Side-chain replacements in a minibinder against an SprT-like protein

The target was the SprT-like domain-containing protein from Thioalkalivibrio.

Target sequence: MHHRLTATQEAAIREAAGQFYYRMAALPIPAIRFDLRGRSAGQWRLRDGIETLRFNPEAFLRDWDSHFPATIAHEVAHSLVYRRLAPARPRPHGPEWRSIMAQLGFAPEVTHRTPLSGRRSRVYLYQCGCRMHRLGPRRHYLVTRRGYRYSCSQCGTTLHYGNRMEWQPA

Starting binder sequence: RRLPDYLELGPNVSEAQQREFLRQMKEMLDDMVRAEDLDDDDEDPAFLNYVGDGNADGALEVGLRIMRDLVQDPDLRIEVPQ

Folding the sequences together gives this model.
């Protein structure tokens, strides 16, 4: 299934994002990508100090009026909270985000109603003494970043990460 | 936003270890509330509702369910760091 915005639609989204940043005197404008999939219509991402706004083409194609420009304002508001309050980590949709949404002229609605078709999850392959296990990102985080371990209830041995990650359909 | 004071972790887990586990779970939950930092499609619909803040009781219930799911699995047992 193909979910790609036209060049005109992409340009409209980039322009709307730019206008929000300009109105809030908040340069630079981050990179904007149209590669988001799954159930989210948009995402603000921070990696190694670099911000990216990501938008889900399926969401905009299915219901342009619900997402343009409200979803864009949503992600810009996350960026502005970060820029104003870093290194503090307030709740993403807390009073700070809601205040910026109001300044941009939008109701602070967090979720959308557009049904989206594609969702995939990362699974990490772990092995115990008797079989393979598929662990999701949350359990993988606990093991790799917080020092926790899992053991198999059947054989009692500790799970070890096999350095393999796969995408699994929802 | 109150998380449970106790999760069953095993017969040999001290009260201090349980509190540290809960603290780390709250920190991880806070990271998941910032799921917009992730660049994959692994978001749970219930988690999206949790980040909404529009239903405080529902947000707590989702957080508790996530923590319970991380600990309670028929195939796995979590081992708390010593």
């Amino acid at each position: 299934m193909h979910h790609r915005l036209t060049a005109t639609q992409e340009a409209a989204i980039r322009e709307a994002a730019g206008q929000f940043y300009y109105r809030m005197a908040a340069l630079p404008i981050p990179a904007i990508r149209f590669d988001l999939r799954g159930r989210s219509a948009g995402q603000w991402r921070l990696r190694d100090g670099i911000e990216t706004l990501r938008f889900n083409p399926e969401a905009f194609l299915r219901d342009w009026d619900s997402h343009f420009p409200a979803t864009i304002a949503h992600e810009v508001a996350h960026s502005l909270v970060y820029r104003r309050l870093a290194p503090a980590r307030p709740r993403p949709h807390g009073p700070e985000w809601r205040s910026i949404m109001a300044q941009l002229g939008f109701a602070p609605e967090v979720t959308h109603r557009t049904p989206l078709s594609g969702r995939r999850s990362r699974v990490y392959l772990y092995q115990c003494g008797c079989r393979m296990h598929r662990l999701g990102p949350r359990r993988h985080y606990l093991v790799t970043r917080r020092g926790y371990r899992y053991s198999c209830s059947q054989c009692g041995t500790t799970l070890h990460y096999g350095n393999r990650m796969e995408w699994q359909p929802a | 936003r109150r998380l449970p004071d106790y999760l069953e972790l095993g017969p040999n887990v001290s009260e201090a270890q349980q509190r540290e586990f809960l603290r780390q779970m709250k920190e991880m939950l806070d990271d998941m509330v910032r799921a917009e930092d992730l660049d994959d499609d692994d978001e749970d619909p219930a988690f999206l509702n949790y980040v909404g803040d529009g239903n405080a009781d529902g947000a707590l219930e989702v957080g508790l369910r996530i923590m319970r799911d991380l600990v309670q699995d028929p195939d796995l047992r979590i081992e708390v760091p010593q």

Every structure and binding outcome here came from a computed prediction of the interface, not from measurement.

1. The first candidate carried E36R+D53E. The binder's Glu36 grazed target Arg45, and its Asp53 formed a salt bridge with target Arg91. Predicted binding was unchanged, so the starting design remained the incumbent. The binder shifted and both new side chains made only marginal contact, but gains elsewhere may have offset the lost bridge.

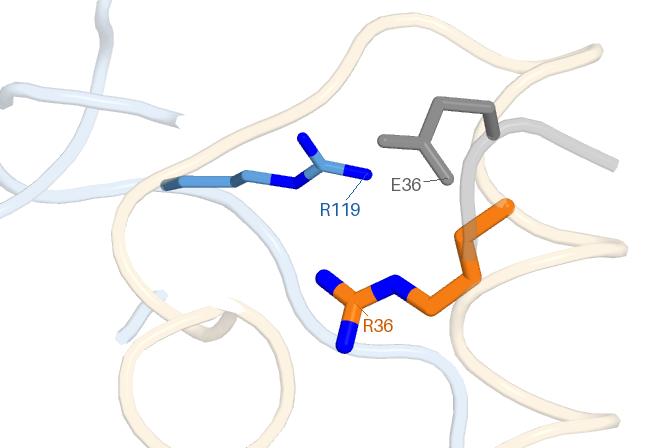
E36R near target Arg119, with the old binder overlaid on the new pose, the old side chain gray, the new one orange and the target blue. These views use one predicted model apiece and draw its polar contacts as dashes; the text counts only contacts that most of the models share.

2. D39W+D75W replaced two binder loop aspartates: Asp39 paired with target Arg45 and Arg47, and Asp75 with target Arg131. Predicted affinity held level. The pose moved and those bridges disappeared, suggesting that they were dispensable, while binder Trp75 kept a backbone hydrogen bond to target Ser153 and lay against Gln154.

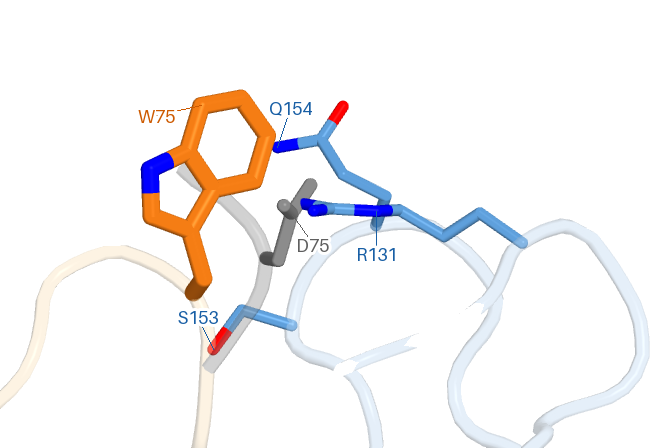
D75W with target Arg131, Ser153 and Gln154.

3. In the binder's acidic loop, D40S removed a carboxylate paired with target Arg122. The replacement was computed to be neutral. Ser40 found no lasting partner in the shifted complex, so this bridge probably contributed little.

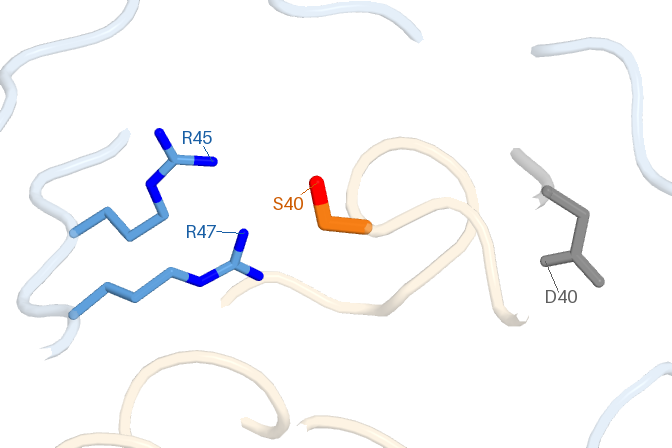
D40S near target Arg45 and Arg47, with the old binder overlaid.

4. F47E+R77S altered the binder's helical Phe47, which brushed target Arg138, and its strand residue Arg77, whose backbone bonded to that of target Ser151. Predicted binding was reduced. The complex could not be modelled reliably, leaving no contacts to explain the loss or separate the replacements.

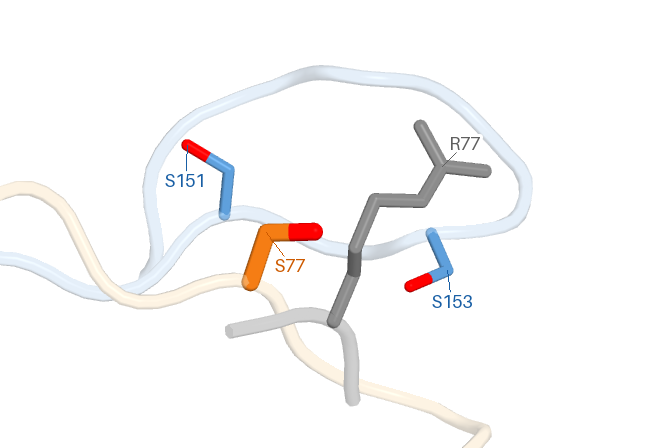
R77S with target Ser151 and Ser153.

5. V51Y enlarged a binder helix residue that just reached target Arg91. The candidate was expected neither to help nor to hurt. The new ring only skimmed target Pro92, apparently burying too little surface to matter.

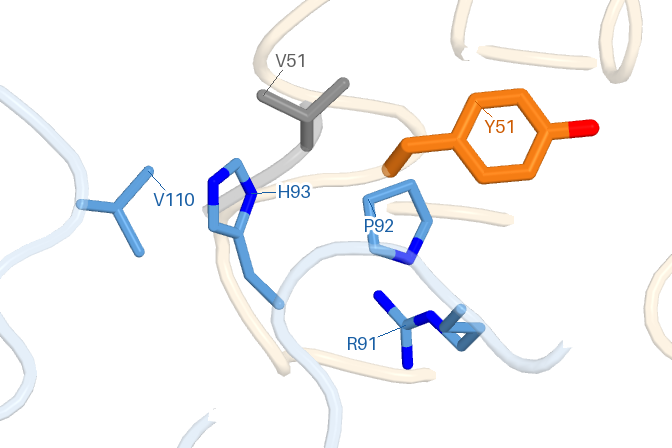
V51Y among target Arg91, Pro92, His93 and Val110.

6. D53M exchanged the binder aspartate paired with target Arg91 for a flexible, nonpolar side chain. Predicted affinity rose, and this candidate became the incumbent. Met53 settled against target Trp44 and Tyr82, while a shift brought binder Asp31 and Met32 onto target Tyr141. Covering aromatic surface was probably worth more than the salt bridge, and the charged glutamate of candidate 1 would have suited that surface poorly.

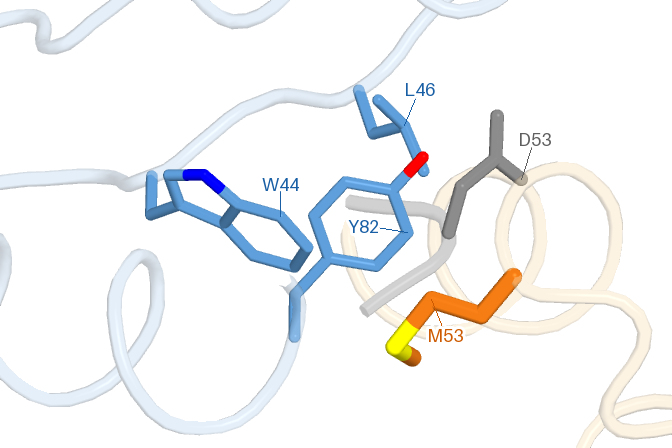
D53M with target Trp44, Leu46 and Tyr82, with the old binder overlaid.

7. Next came M28V+E79P. Binder Met28 rested on target Tyr141, and binder Glu79 made a backbone hydrogen bond with target Arg149 and another hydrogen bond to Ser151. The pair was predicted to impair binding. Val28 still reached the tyrosine, whereas Pro79 lost both bonds and lay against target Tyr148 and Tyr150. Proline lacks an amide hydrogen and may have disturbed strand pairing, although neither replacement was tested alone.

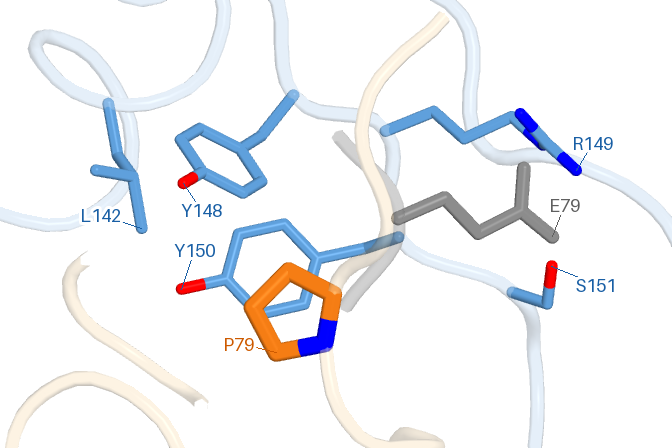
E79P beside target Tyr148, Arg149, Tyr150 and Ser151.

8. L3F changed a leucine in the binder's first helix that scarcely met target Tyr148. Predicted binding stayed about the same. Phe3 touched target Leu142 and made a backbone hydrogen bond to Tyr148, but these additions seemed to count for little.

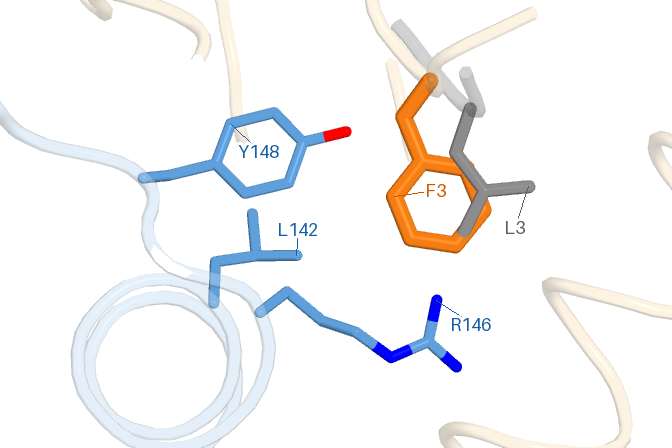
L3F with target Leu142, Arg146 and Tyr148.

9. R2K+E36K replaced binder Arg2, at the fringe of target Tyr148, and binder Glu36, which had a backbone hydrogen bond to target Arg122. The computed effect was neutral. Both lysines made only glancing contact, implying that the lost bond was not essential.

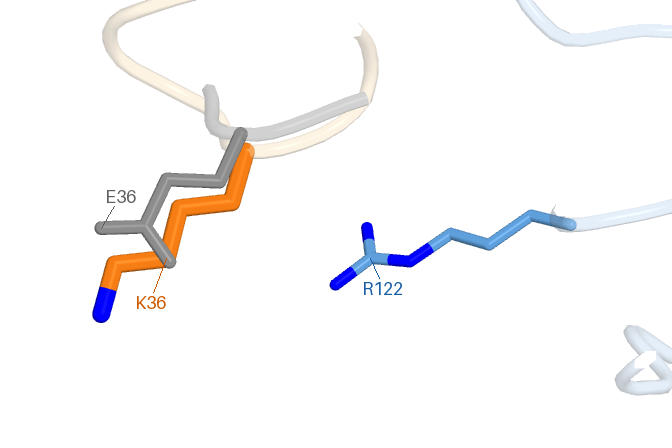
E36K beside target Arg122.

10. G54W+R77S involved two binder residues with backbone hydrogen bonds, loop Gly54 to target Arg89 and Arg77 to target Ser151. Predicted affinity fell sharply. Ser77 kept its bond, but Trp54 lost the glycine's and leaned on target Arg91 in an altered pose. The bulky ring may not have fitted the earlier arrangement.

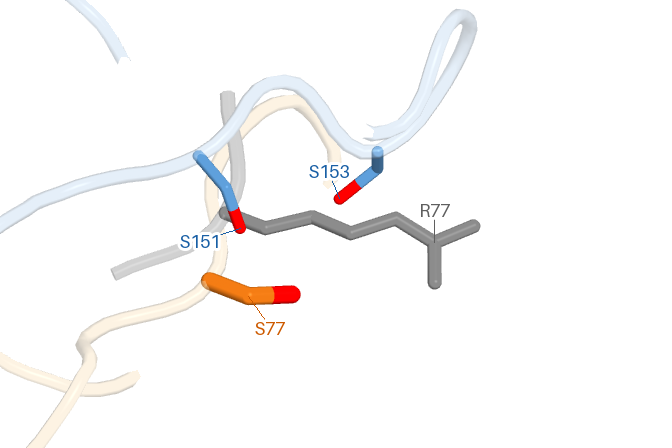
R77S near target Ser151 and Ser153, with the old binder overlaid.

11. R77S was then made alone, shortening the binder residue paired with target Ser151. Predicted binding was unchanged. The backbone bond survived, as it needed no particular side chain. This pointed to G54W as the liability in candidate 10 and, less securely because the parent differed, to F47E in candidate 4.

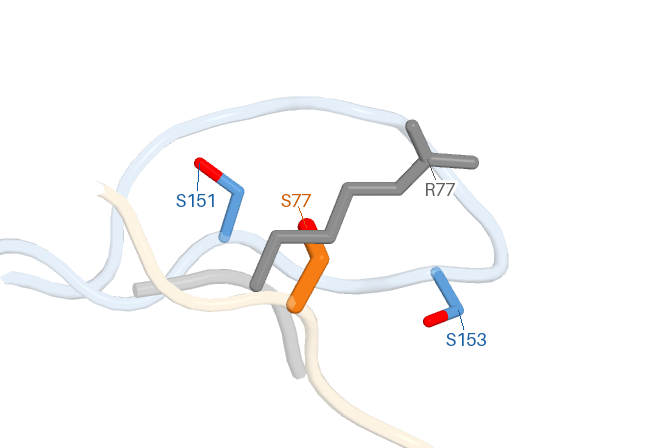
R77S alongside target Ser151 and Ser153.

12. G54E put a carboxylate on the binder glycine that bonded to target Arg89. It was computed to be unfavorable. Glu54 lay against target Arg98, and the displaced binder lost the contacts between its Asp31 and target Tyr141. Since two very different side chains both accompanied a shift, the loop probably depended on glycine's small size or backbone freedom.

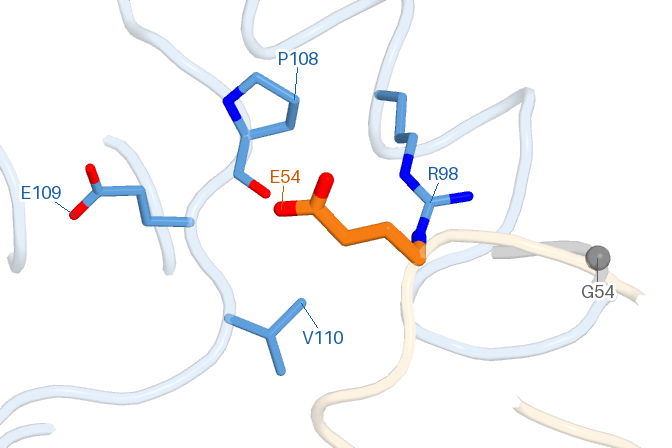
G54E near target Arg98, Pro108, Glu109 and Val110, with the old binder overlaid.

13. P45N replaced a binder helix proline in slight contact with target Gln43 and Arg47. Predicted binding was improved, and the replacement joined D53M in the incumbent. Asn45 nestled against target Gln43 and hydrogen-bonded to Arg47 and the backbone of Trp44. Its amide, both donor and acceptor, likely satisfied polar groups that proline could not.

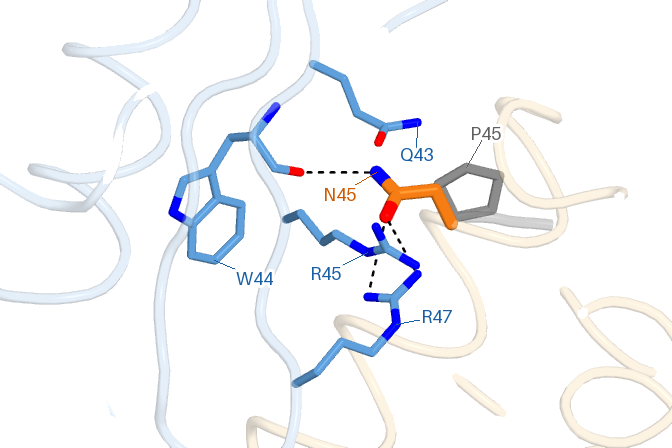
P45N with target Gln43, Trp44, Arg45 and Arg47.

14. R77Q removed the charge from the binder strand residue opposite target Ser151. Predicted affinity was essentially the same. Glutamine preserved the backbone bond just as serine had, again suggesting that the main chain did the work.

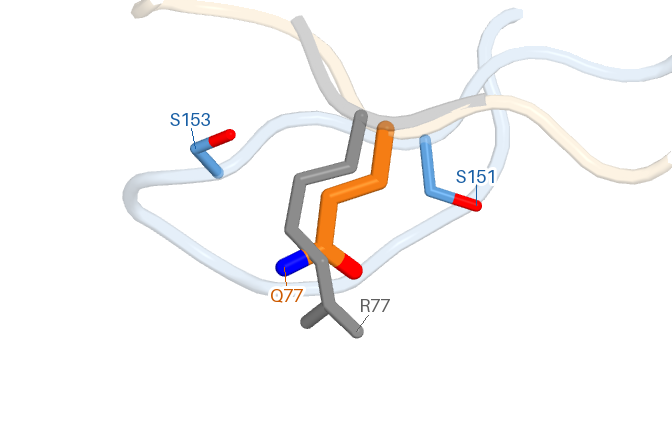
R77Q with target Ser151 and Ser153.

15. D44I+I78V changed binder Asp44, salt-bridged to target Arg138, and binder Ile78, seated on target Tyr148 and Tyr150. Together they were predicted to improve binding, and both entered the incumbent. Val78 retained both tyrosines, Ile44 hardly reached the arginine, and binder Ala35 gained contact with target Tyr141. Subtle repacking may have helped, but the local contacts gave no clear explanation, and neither replacement could be credited alone.

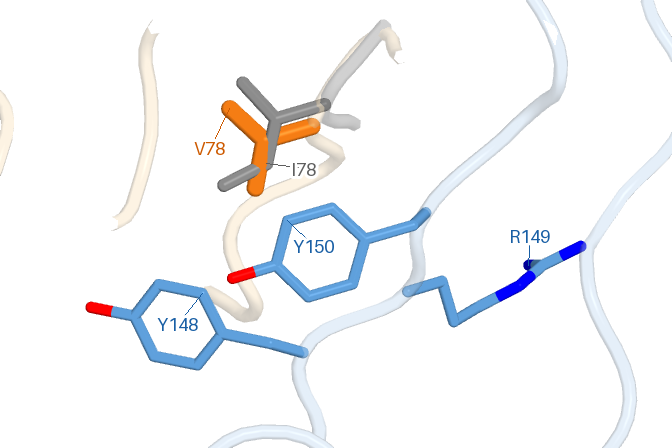
I78V against target Tyr148, Arg149 and Tyr150.

16. M32W enlarged a binder helix residue lying against target Arg138 and Tyr141. This replacement was expected to hurt. Trp32 added contact with target Pro137, but binder Glu36 and Leu38 lost theirs, and binder Ala35 left target Tyr141. The indole seemingly crowded out its neighbors.

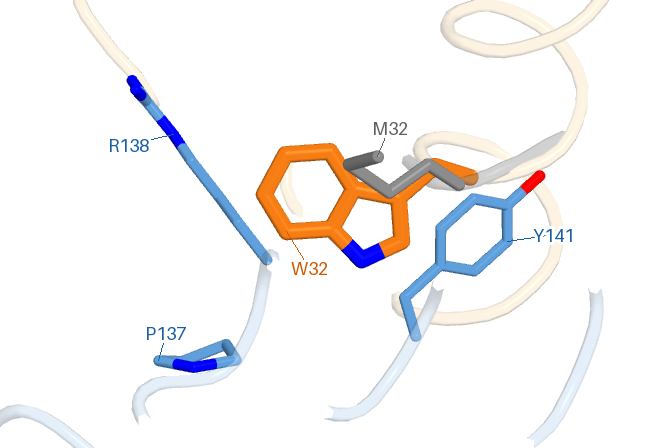
M32W with target Pro137, Arg138 and Tyr141.

17. M28Y+L48R replaced binder Met28, which touched target Tyr141 and Arg146, and binder Leu48, which rested on target Arg47. Predicted affinity fell. Tyr28 traded target Tyr141 for Leu142, while Arg48 brought a positive charge close to target Arg47. Lost packing, repulsion or both could have been responsible.

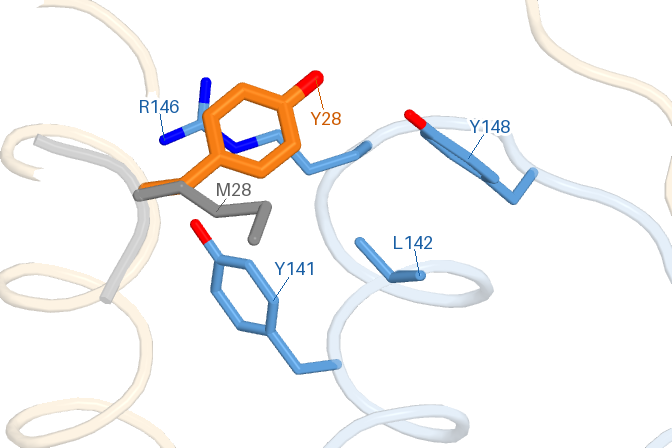
M28Y among target Tyr141, Leu142, Arg146 and Tyr148.

18. L3E placed a charge where the binder's leucine grazed target Tyr148. No change in binding was predicted, and the incumbent stood. Glu3 had no consistent target contact, which, together with the phenylalanine result, suggested a tolerant peripheral position.

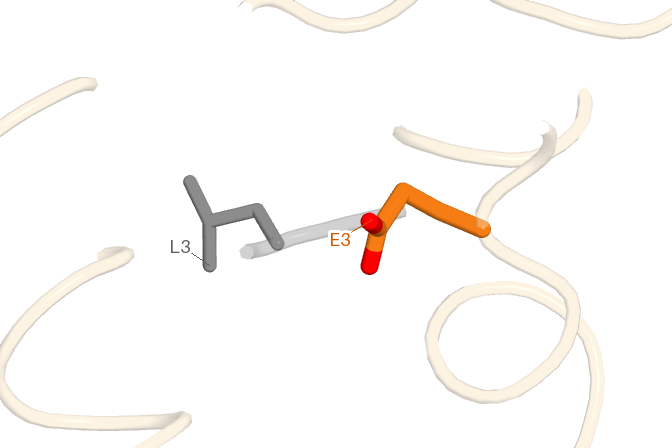
L3E with the old binder overlaid and no target residue close enough to draw.

The best design was candidate 15, carrying D44I+P45N+D53M+I78V, and its predicted binding was greatly improved over the start.

Final binder sequence: RRLPDYLELGPNVSEAQQREFLRQMKEMLDDMVRAEDLDDDDEINAFLNYVGMGNADGALEVGLRIMRDLVQDPDLRVEVPQ

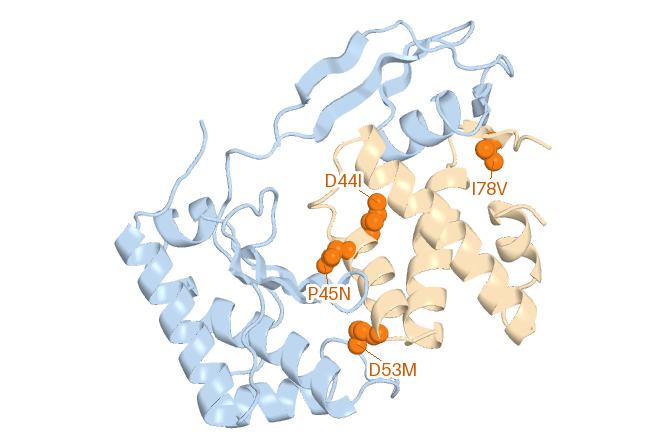
The final complex, with the target pale blue, the binder pale orange and side chains that differ from the start as orange spheres.

The predictions favored a nonpolar side chain at binder position 53, against target Trp44 and Tyr82, and a hydrogen-bonding amide at position 45, beside target Gln43 and Arg47. Binder Ile44 and Val78 were favored as a pair. In the final model, binder Met28 and Met32 covered target Tyr141, and binder Leu70, Leu76 and Val78 supplied nonpolar packing around target Leu142, Tyr148 and Tyr150. Binder positions 75, 77 and 79 paired with the target backbone, with varied side chains tolerated at the first two. Acidic binder residues complemented the target's many arginines, although several individual salt bridges appeared expendable.

The predictions argued against replacing binder Gly54 or putting tryptophan at position 32. On the weaker evidence of paired replacements, they also discouraged exchanging binder Met28, or introducing glutamate at 47, proline at 79, or a positive charge at 48 beside target Arg47.